User: Which surface of the target does this binder cover? The target is a DUF2911 domain-containing protein from Cytophagales, and the binder is a 63-residue minibinder.

Target: MKYFILLIFLASFTQIEAQTNGASYKMSSNTVDEMDIVIKYERLKLNGRDVWGTEIPYNMVWKPGITKPPVLTIDRAAEIGQTKLTAGSYSIFTIPGNRYWTVMITPESEVYDQEKVLTTLQVPVKSTPGKVEQMQFSINNYGYVIFAWDNIHWSFEIDPL

Starting binder: MKLLKIIILDAFDPNGTEVKDVWVYVKNDDGEEEVIILTFPPDATRDEIYAHVYEYLEELENQ

The two are predicted to dock like this:
């Protein structure tokens, strides 16, 4: 008997560009255990630049993007970094590191406020198998949000409740 | 959308179970490079992975 466990598409849905004040946006989405997860983030390309430790300093807060951080939207309660979050929209901020990044989830906001951080995760940095020209967030079928840009990627889990 | 390359990596899922992570580099209709990251069972063959990737890309073209 043949097995087609090969699944179901990992359906990062069609990316829709939205423009505000000259910024281009991308949108990635998936459904995991009947929870819809959407990430909207600004389009950002390398264009031959050296970004880590130069354009984007290590050990300083960086919102992935140009003007606004990524916005994560979940339609059900979920656990992220051992913190239970309700359905809603949240902003992602980071602190880049060589071996680990810190990822901070806050209520939706364009500006980082340490006092409003809801959860913090340490994510190990992994090498991409090839250069990633366009900064990307994606969501796999296990509920992992995956960041990839230039030569690094990392991920964190969204665990539906 | 135009396929540029497919890279298949042995990896682990959140539970420590072996998987194959497949990085699909494409050029979109705006001429920009993007990557699609897919996860397969560890026993997926190269032929099964490629067939799935081509089907997935075809479905994106038809949206």
């Amino acid at each position: 008997m043949k097995y087609f466990i090969l699944l179901i598409f990992l359906a990062s849905f069609t990316q829709i560009e939205a423009q505000t004040n000259g910024a281009s946006y991308k949108m990635s989405s998936n459904t995991v255990d009947e929870m819809d997860i959407v990430i909207k983030y600004e389009r950002l390309k390398l264009n031959g630049r050296d970004v880590w430790g130069t354009e984007i300093p290590y050990n300083m807060v960086w919102k992935p993007g140009i003007t606004k951080p990524p916005v994560l939207t979940i339609d059900r309660a979920a656990e992220i970094g051992q913190t239970k979050l309700t359905a809603g929209s949240y902003s992602i901020f980071t602190i880049p590191g060589n071996r680990y990044w810190t990822v901070m989830i806050t209520p939706e906001s364009e500006v980082y406020d340490q006092e409003k951080v809801l959860t913090t995760l340490q994510v190990p940095v992994k090498s991409t198998p090839g250069k990633v020209e366009q900064m990307q967030f994606s969501i796999n079928n296990y509920g992992y949000v995956i960041f990839a840009w230039d030569n690094i990627h990392w991920s964190f889990e969204i665990d539906p409740l | 959308m135009k396929l540029l390359k497919i890279i298949i990596l042995d990896a682990f899922d959140p539970n420590g179970t072996e998987v194959k992570d497949v990085w699909v580099y494409v050029k979109n209709d705006d001429g920009e490079e993007e990557v699609i990251i897919l996860t397969f069972p560890p026993d997926a063959t190269r032929d099964e992975i490629y067939a799935h990737v081509y089907e997935y890309l075809e479905e994106l073209e038809n949206q």

Advisor: It lies across the target strands bearing Gln136, Tyr144 and Ile146, and over the loops around Pro129 and Tyr142. The binder's three strands supply most of the contact, while its helix reaches the target's Phe9. Nothing here has been made or tested, and all structures and binding effects are computed.

User: Can the E18P variant out-bind the starting design?

Advisor: No, it is predicted to tie. Neither glutamate nor proline at this site in the binder's second strand holds a steady target contact. The pose shifts, trading one polar contact for another elsewhere, and the starting sequence remains the working design.

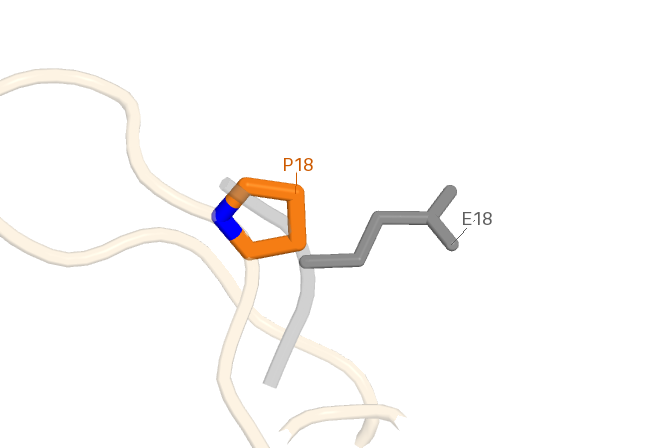
E18P, with no target residue near enough to draw; close-ups show old side chains in gray, new ones in orange and target residues in blue. Here and below, any dashes link polar atoms that lie close in one sampled model; the text follows the consensus of the predictions, so the two can differ.

User: Tighter or looser binding after P41D/A44Y/Q63E?

Advisor: Neither, really, in the prediction. All three sit in binder loops. Asp41 gains a hydrogen bond to the target's Tyr142, position 44 stays unengaged, and position 63 only grazes the target before and after. The shifted pose adds bonds to the target's Tyr144 and Glu157, but extra hydrogen bonds need not pay, since polar groups give up water to form them. These mutations are left behind.

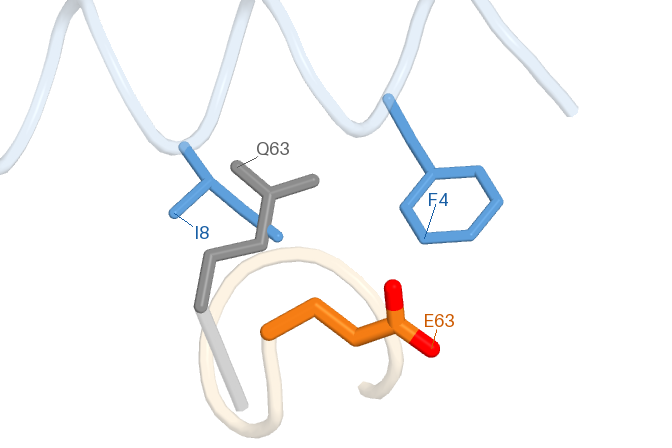
Q63E near the target's Phe4 and Ile8, with the old binder laid onto the new pose.

User: Imagine a version that differs from the working design only by P14H/N15H/E33T. How would its affinity compare?

Advisor: Its predicted affinity is higher, and it becomes the working design. In the binder's loop, Pro14 rests on the target's Tyr142 and Tyr144. His14 keeps the Tyr144 packing and adds a backbone hydrogen bond to it, along with bonding to Ser155. His15 bonds to the target's Glu157, where Asn15 has no steady partner. In the third strand, Thr33 forms a backbone bond to the target's Gln134, which Glu33 only brushes. Threonine suits strands, and histidine can both pack and bond, but no single mutation can take the credit.

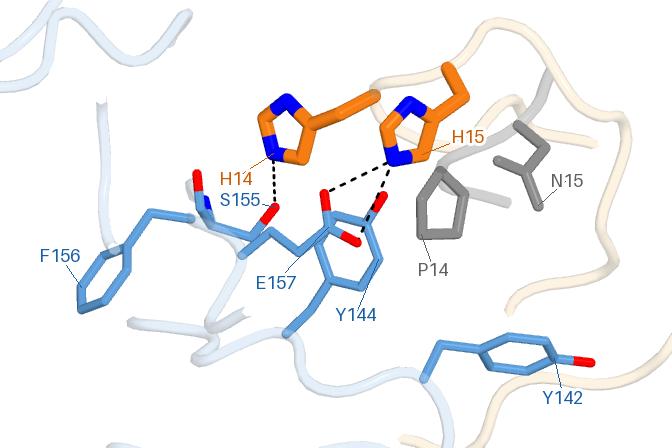
P14H and N15H beside the target's Tyr142, Tyr144, Ser155, Phe156 and Glu157.

User: What is the expected binding outcome of N28V/E32W/L60V?

Advisor: Probably diminished binding, so the working design stands. The binder's Glu32, in the third strand, forms a salt bridge with the target's Lys45 and a hydrogen bond with Gln134. Trp32 lies against these residues and their neighbors but cannot pair with a positive charge as glutamate does. Positions 28 and 60 lose only glancing contacts, and the binder's His14 loses hydrogen bonds as the pose moves. The missing charge is one plausible cause.

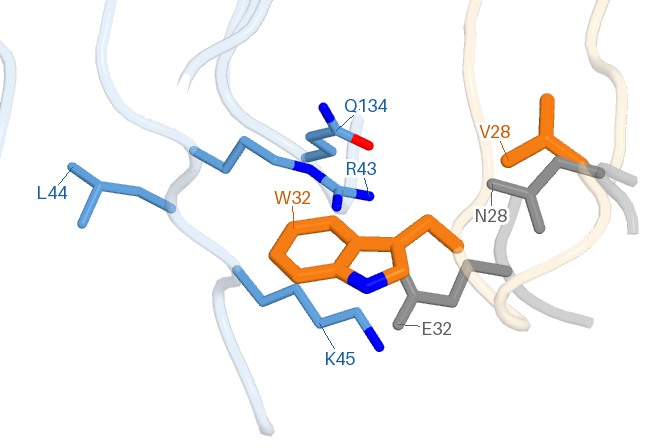
E32W and N28V with the target's Arg43, Leu44, Lys45 and Gln134.

User: Can the Y25N variant out-bind the working design?

Advisor: No, it falls short in the prediction and is dropped. Tyr25, in the binder's second strand, lies on the target's Gly130 and hydrogen-bonds to its backbone. Glycine leaves the backbone exposed, so a flat ring can settle close. Asn25 makes no steady contact, probably because it is too short to reach.

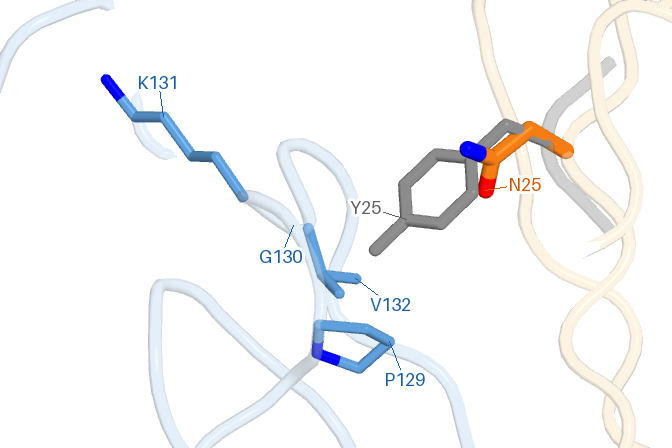
Y25N by the target's Pro129, Gly130, Lys131 and Val132.

User: Tighter or looser after F12E?

Advisor: Tighter, as modelled, and Glu12 joins the working design. Both side chains at this first-strand position merely skim the target's Lys126, and the binder's His15 loses its packing on Glu157. The contacts do not explain the gain. Attraction to the lysine is conceivable, but no salt bridge appears.

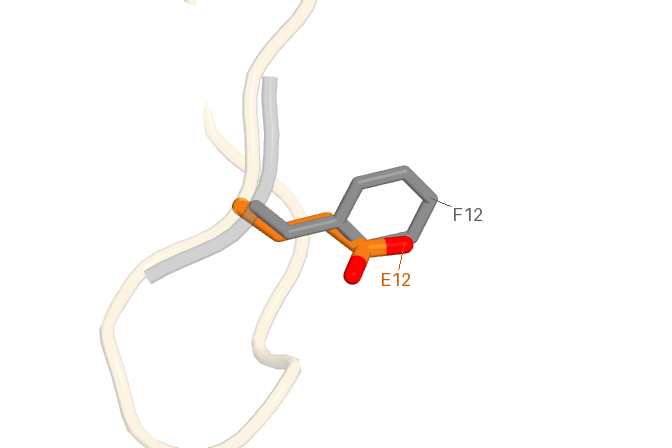
F12E, with no target residue close enough to be drawn.

User: Suppose the only difference is E32Y/T39S/F40S. How would affinity compare?

Advisor: Predicted affinity is far lower, so none of these third-strand mutations is kept. Tyr32 packs against the target's Arg43 and Gln134 but gives up the salt bridges that Glu32 makes here with Arg43 and Lys45. Thr39 bonds to the target's Asn140 and packs on it and Tyr142, whereas serine, a methyl group smaller, holds no steady contact. Phe40 hardly meets the target, though shrinking it could loosen the binder's own fold. The binder's loop also loses bonds to Tyr144 and Glu157, so the blame cannot be assigned.

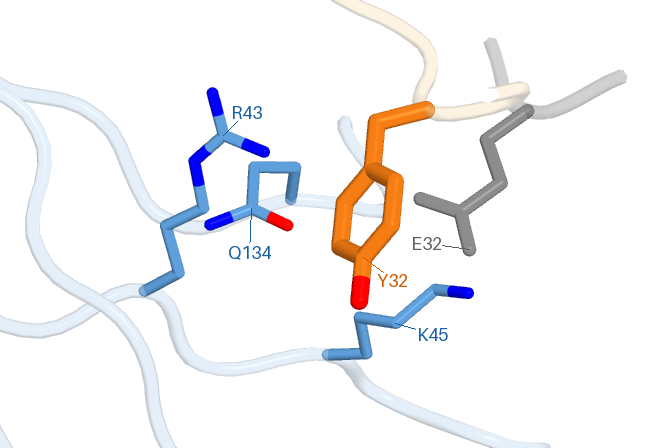
E32Y among the target's Arg43, Lys45 and Gln134.

User: What outcome is expected from H15G?

Advisor: Probably weaker binding, and His15 stays. Glycine gives up the hydrogen bond to the target's Glu157 and just grazes Tyr144 in a shifted pose. The lost bond may be responsible, or the extra flexibility that glycine brings to this binder loop.

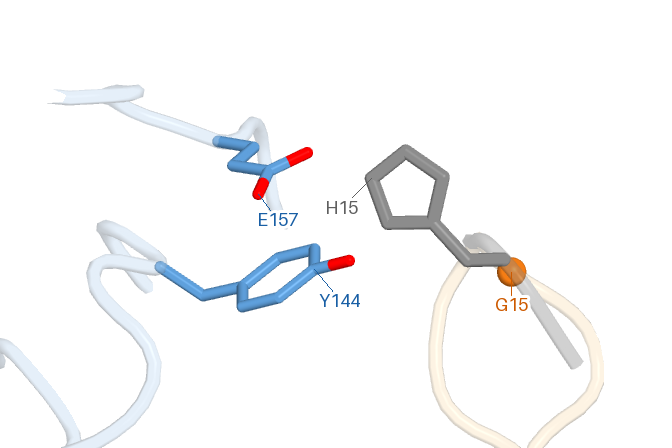
H15G next to the target's Tyr144 and Glu157.

User: Could E55M beat the working design?

Advisor: No, the prediction is a tie, and Glu55 remains. Neither residue at this position in the binder's helix steadily touches the target, so the added hydrophobic surface apparently finds nothing to cover.

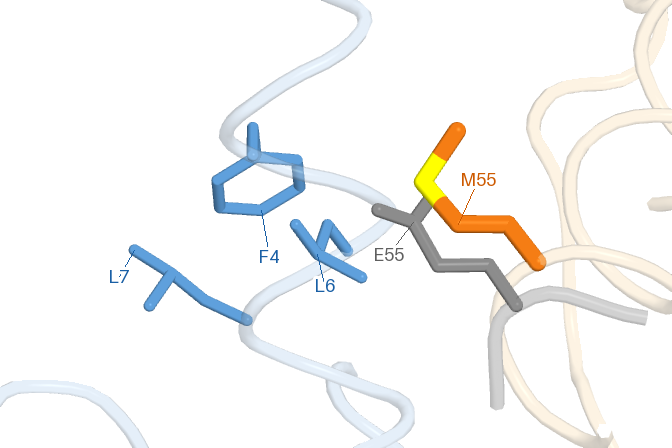
E55M with the target's Phe4, Leu6 and Leu7.

User: Does E12D/W23F/H52F make binding tighter or looser?

Advisor: Much looser by prediction, with no reliable pose from which to read new contacts, and it is set aside. The binder's Glu12 and His52, the latter in the helix, touch the target only lightly. Trp23, in the second strand, packs against the target's Thr128, Pro129, Ala148 and His153. A smaller ring may fail to span that patch, although this step does not isolate it.

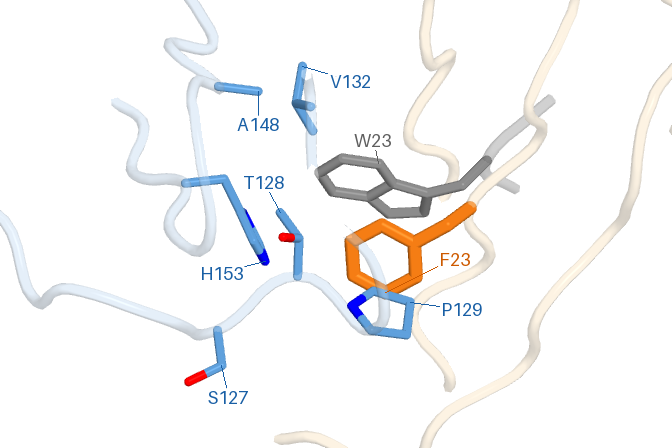
W23F at the target's Ser127, Thr128, Pro129, Val132, Ala148 and His153.

User: Picture the working design with W23R/P41E/E55V. How would its affinity compare?

Advisor: It is predicted to be far lower, again without a trustworthy pose, so nothing carries forward. The binder's Pro41 only brushes the target's Tyr142, and Glu55 has no steady partner. Arg23 would put a flexible, charged chain where tryptophan's broad ring covers the Pro129 patch. That is the likeliest problem, but valine could also unsettle the binder's helix.

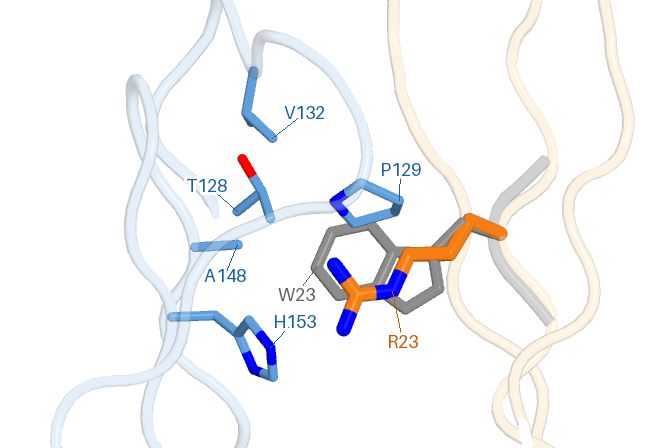
W23R by the target's Thr128, Pro129, Val132, Ala148 and His153, with the variant laid onto the earlier design's pose.

User: What should we expect from N28Q?

Advisor: Probably unchanged binding, and the working design keeps Asn28. The pose moves, but neither amide holds a steady target contact from this second-strand site, so the extra length seems to offer nothing.

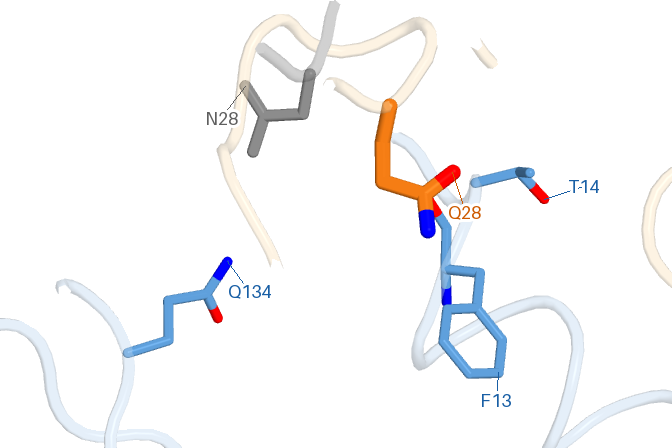
N28Q with the target's Phe13, Thr14 and Gln134.

User: Can H14D/I37K/L60I out-bind the working design?

Advisor: No, it is predicted to fall far short and is discarded. Its placement is too uncertain to show contacts. The binder's His14 packs on the target's Tyr144, and aspartate would bring less surface and a negative charge near Glu157. Ile37, in the third strand, rests on the target's Ile146, where lysine could bury a charge. Either might hurt, while the binder's Leu60 is peripheral.

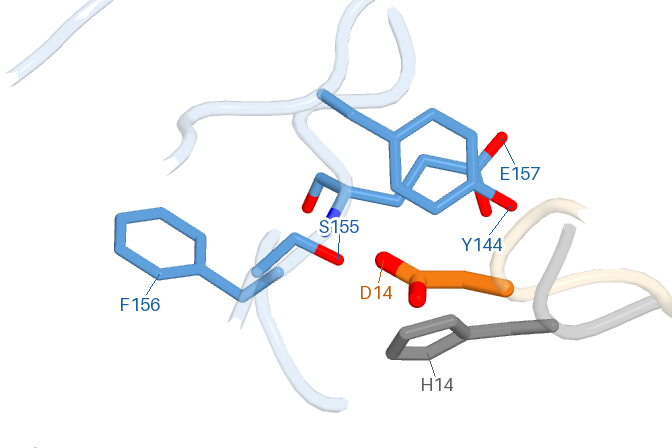
H14D near the target's Tyr144, Ser155, Phe156 and Glu157, with the variant laid onto the earlier design's pose.

User: Tighter or looser with H15K/F40Y/L60V?

Advisor: Far looser, as computed, so these are not kept. Lysine might seem a natural partner for the target's Glu157, yet Lys15 makes no steady contact where histidine has a hydrogen bond. Tyr40 loses a faint touch on the target's Tyr142, and position 60 still just skims its Phe13. The shifted pose also breaks the bonds from the binder's His14 to Tyr144 and Thr39 to Asn140. Any of the mutations could contribute.

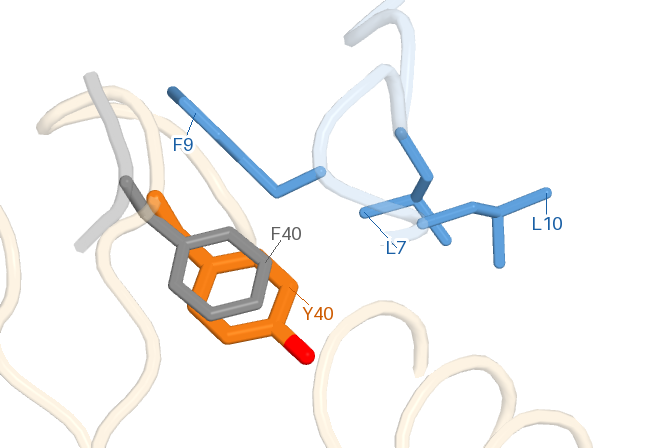
F40Y with the target's Leu7, Phe9 and Leu10.

User: Imagine H14L as the only change. How would affinity compare?

Advisor: Predicted affinity is comparable, and His14 is retained. Leucine gives up the hydrogen bonds to the target's Tyr144 and Ser155 but packs on Tyr144, Phe156 and Glu157, while the binder's Asp13 picks up a bond to Tyr144. Histidine's bonds therefore look replaceable, provided the side chain still covers this patch.

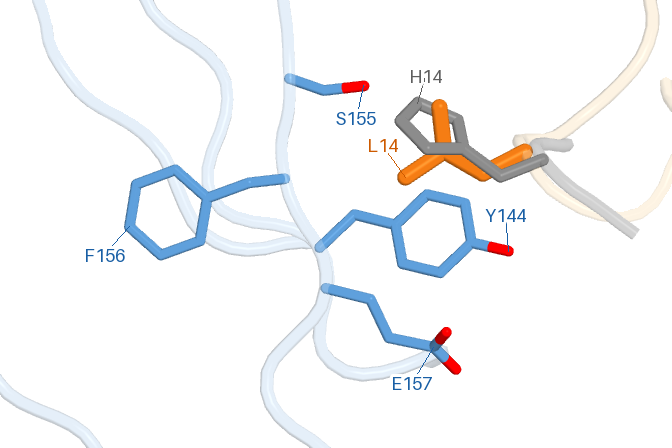
H14L against the target's Tyr144, Ser155, Phe156 and Glu157.

User: What is the expected outcome of D13L?

Advisor: Probably improved binding, and Leu13 enters the working design. Asp13, in the binder's first strand, packs on the target's Tyr144, while leucine reaches both Tyr142 and Tyr144. A nonpolar side chain likely suits these aromatic rings better than a carboxylate, which is costly to strip of water.

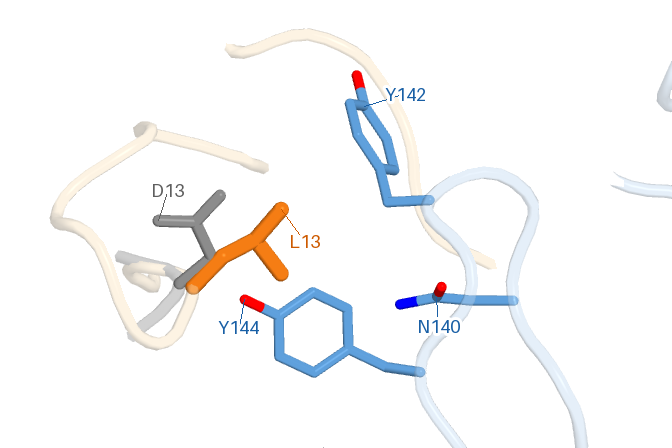
D13L beside the target's Asn140, Tyr142 and Tyr144.

User: Which design comes out best overall?

Advisor: The one carrying F12E/D13L/P14H/N15H/E33T. It is predicted to bind far better than the starting design, with a confidently modelled interface.

Final binder: MKLLKIIILDAELHHGTEVKDVWVYVKNDDGETEVIILTFPPDATRDEIYAHVYEYLEELENQ

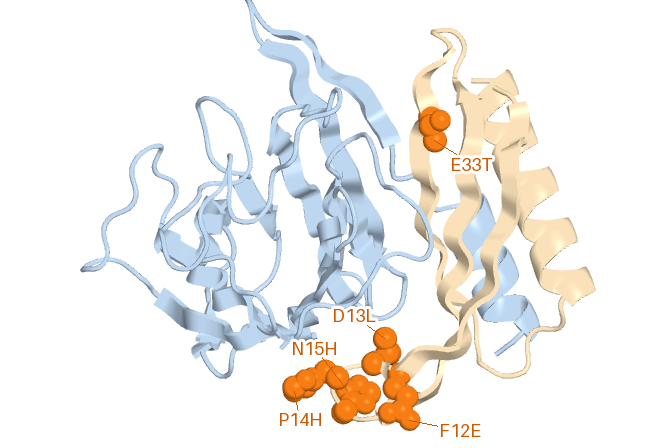
The whole final complex, with the target pale blue, the binder pale orange and the side chains that differ from the start as orange spheres.

User: What does this target want from a binder?

Advisor: The predictions favor nonpolar cover for the target's Tyr142 and Tyr144, supplied by the binder's Leu13, His14 and Val19, with leucine also acceptable at 14. Around the target's Pro129 and Gly130, they favor the binder's large aromatics Trp23 and Tyr25, flanked by Ile7 and Leu9.

Along the binder's third strand, Thr33 and Val35 make backbone bonds to the target's Gln134 and Gln136. Acidic Glu32 pairs with its Lys45, hydrophobic Ile37 covers its Ile146, and Thr39 bonds to its Asn140. The binder's Leu38, His52 and Tyr56 gather around the target's Phe9, though no step tests them singly. Glutamate is preferred to phenylalanine at binder position 12 for unclear reasons, and histidine to glycine at 15, although its bond to Glu157 is not among the final model's contacts.

The clearest things to avoid are asparagine at 25, glycine at 15 and aspartate at 13. Replacing Trp23, putting aromatics at 32, shrinking Thr39, or adding charge at 14, 15 or 37 also looks unfavorable, but that evidence comes only from combined mutations. The single changes at 18, 28 and 55, which lack steady target contacts, leave predicted binding about where it is.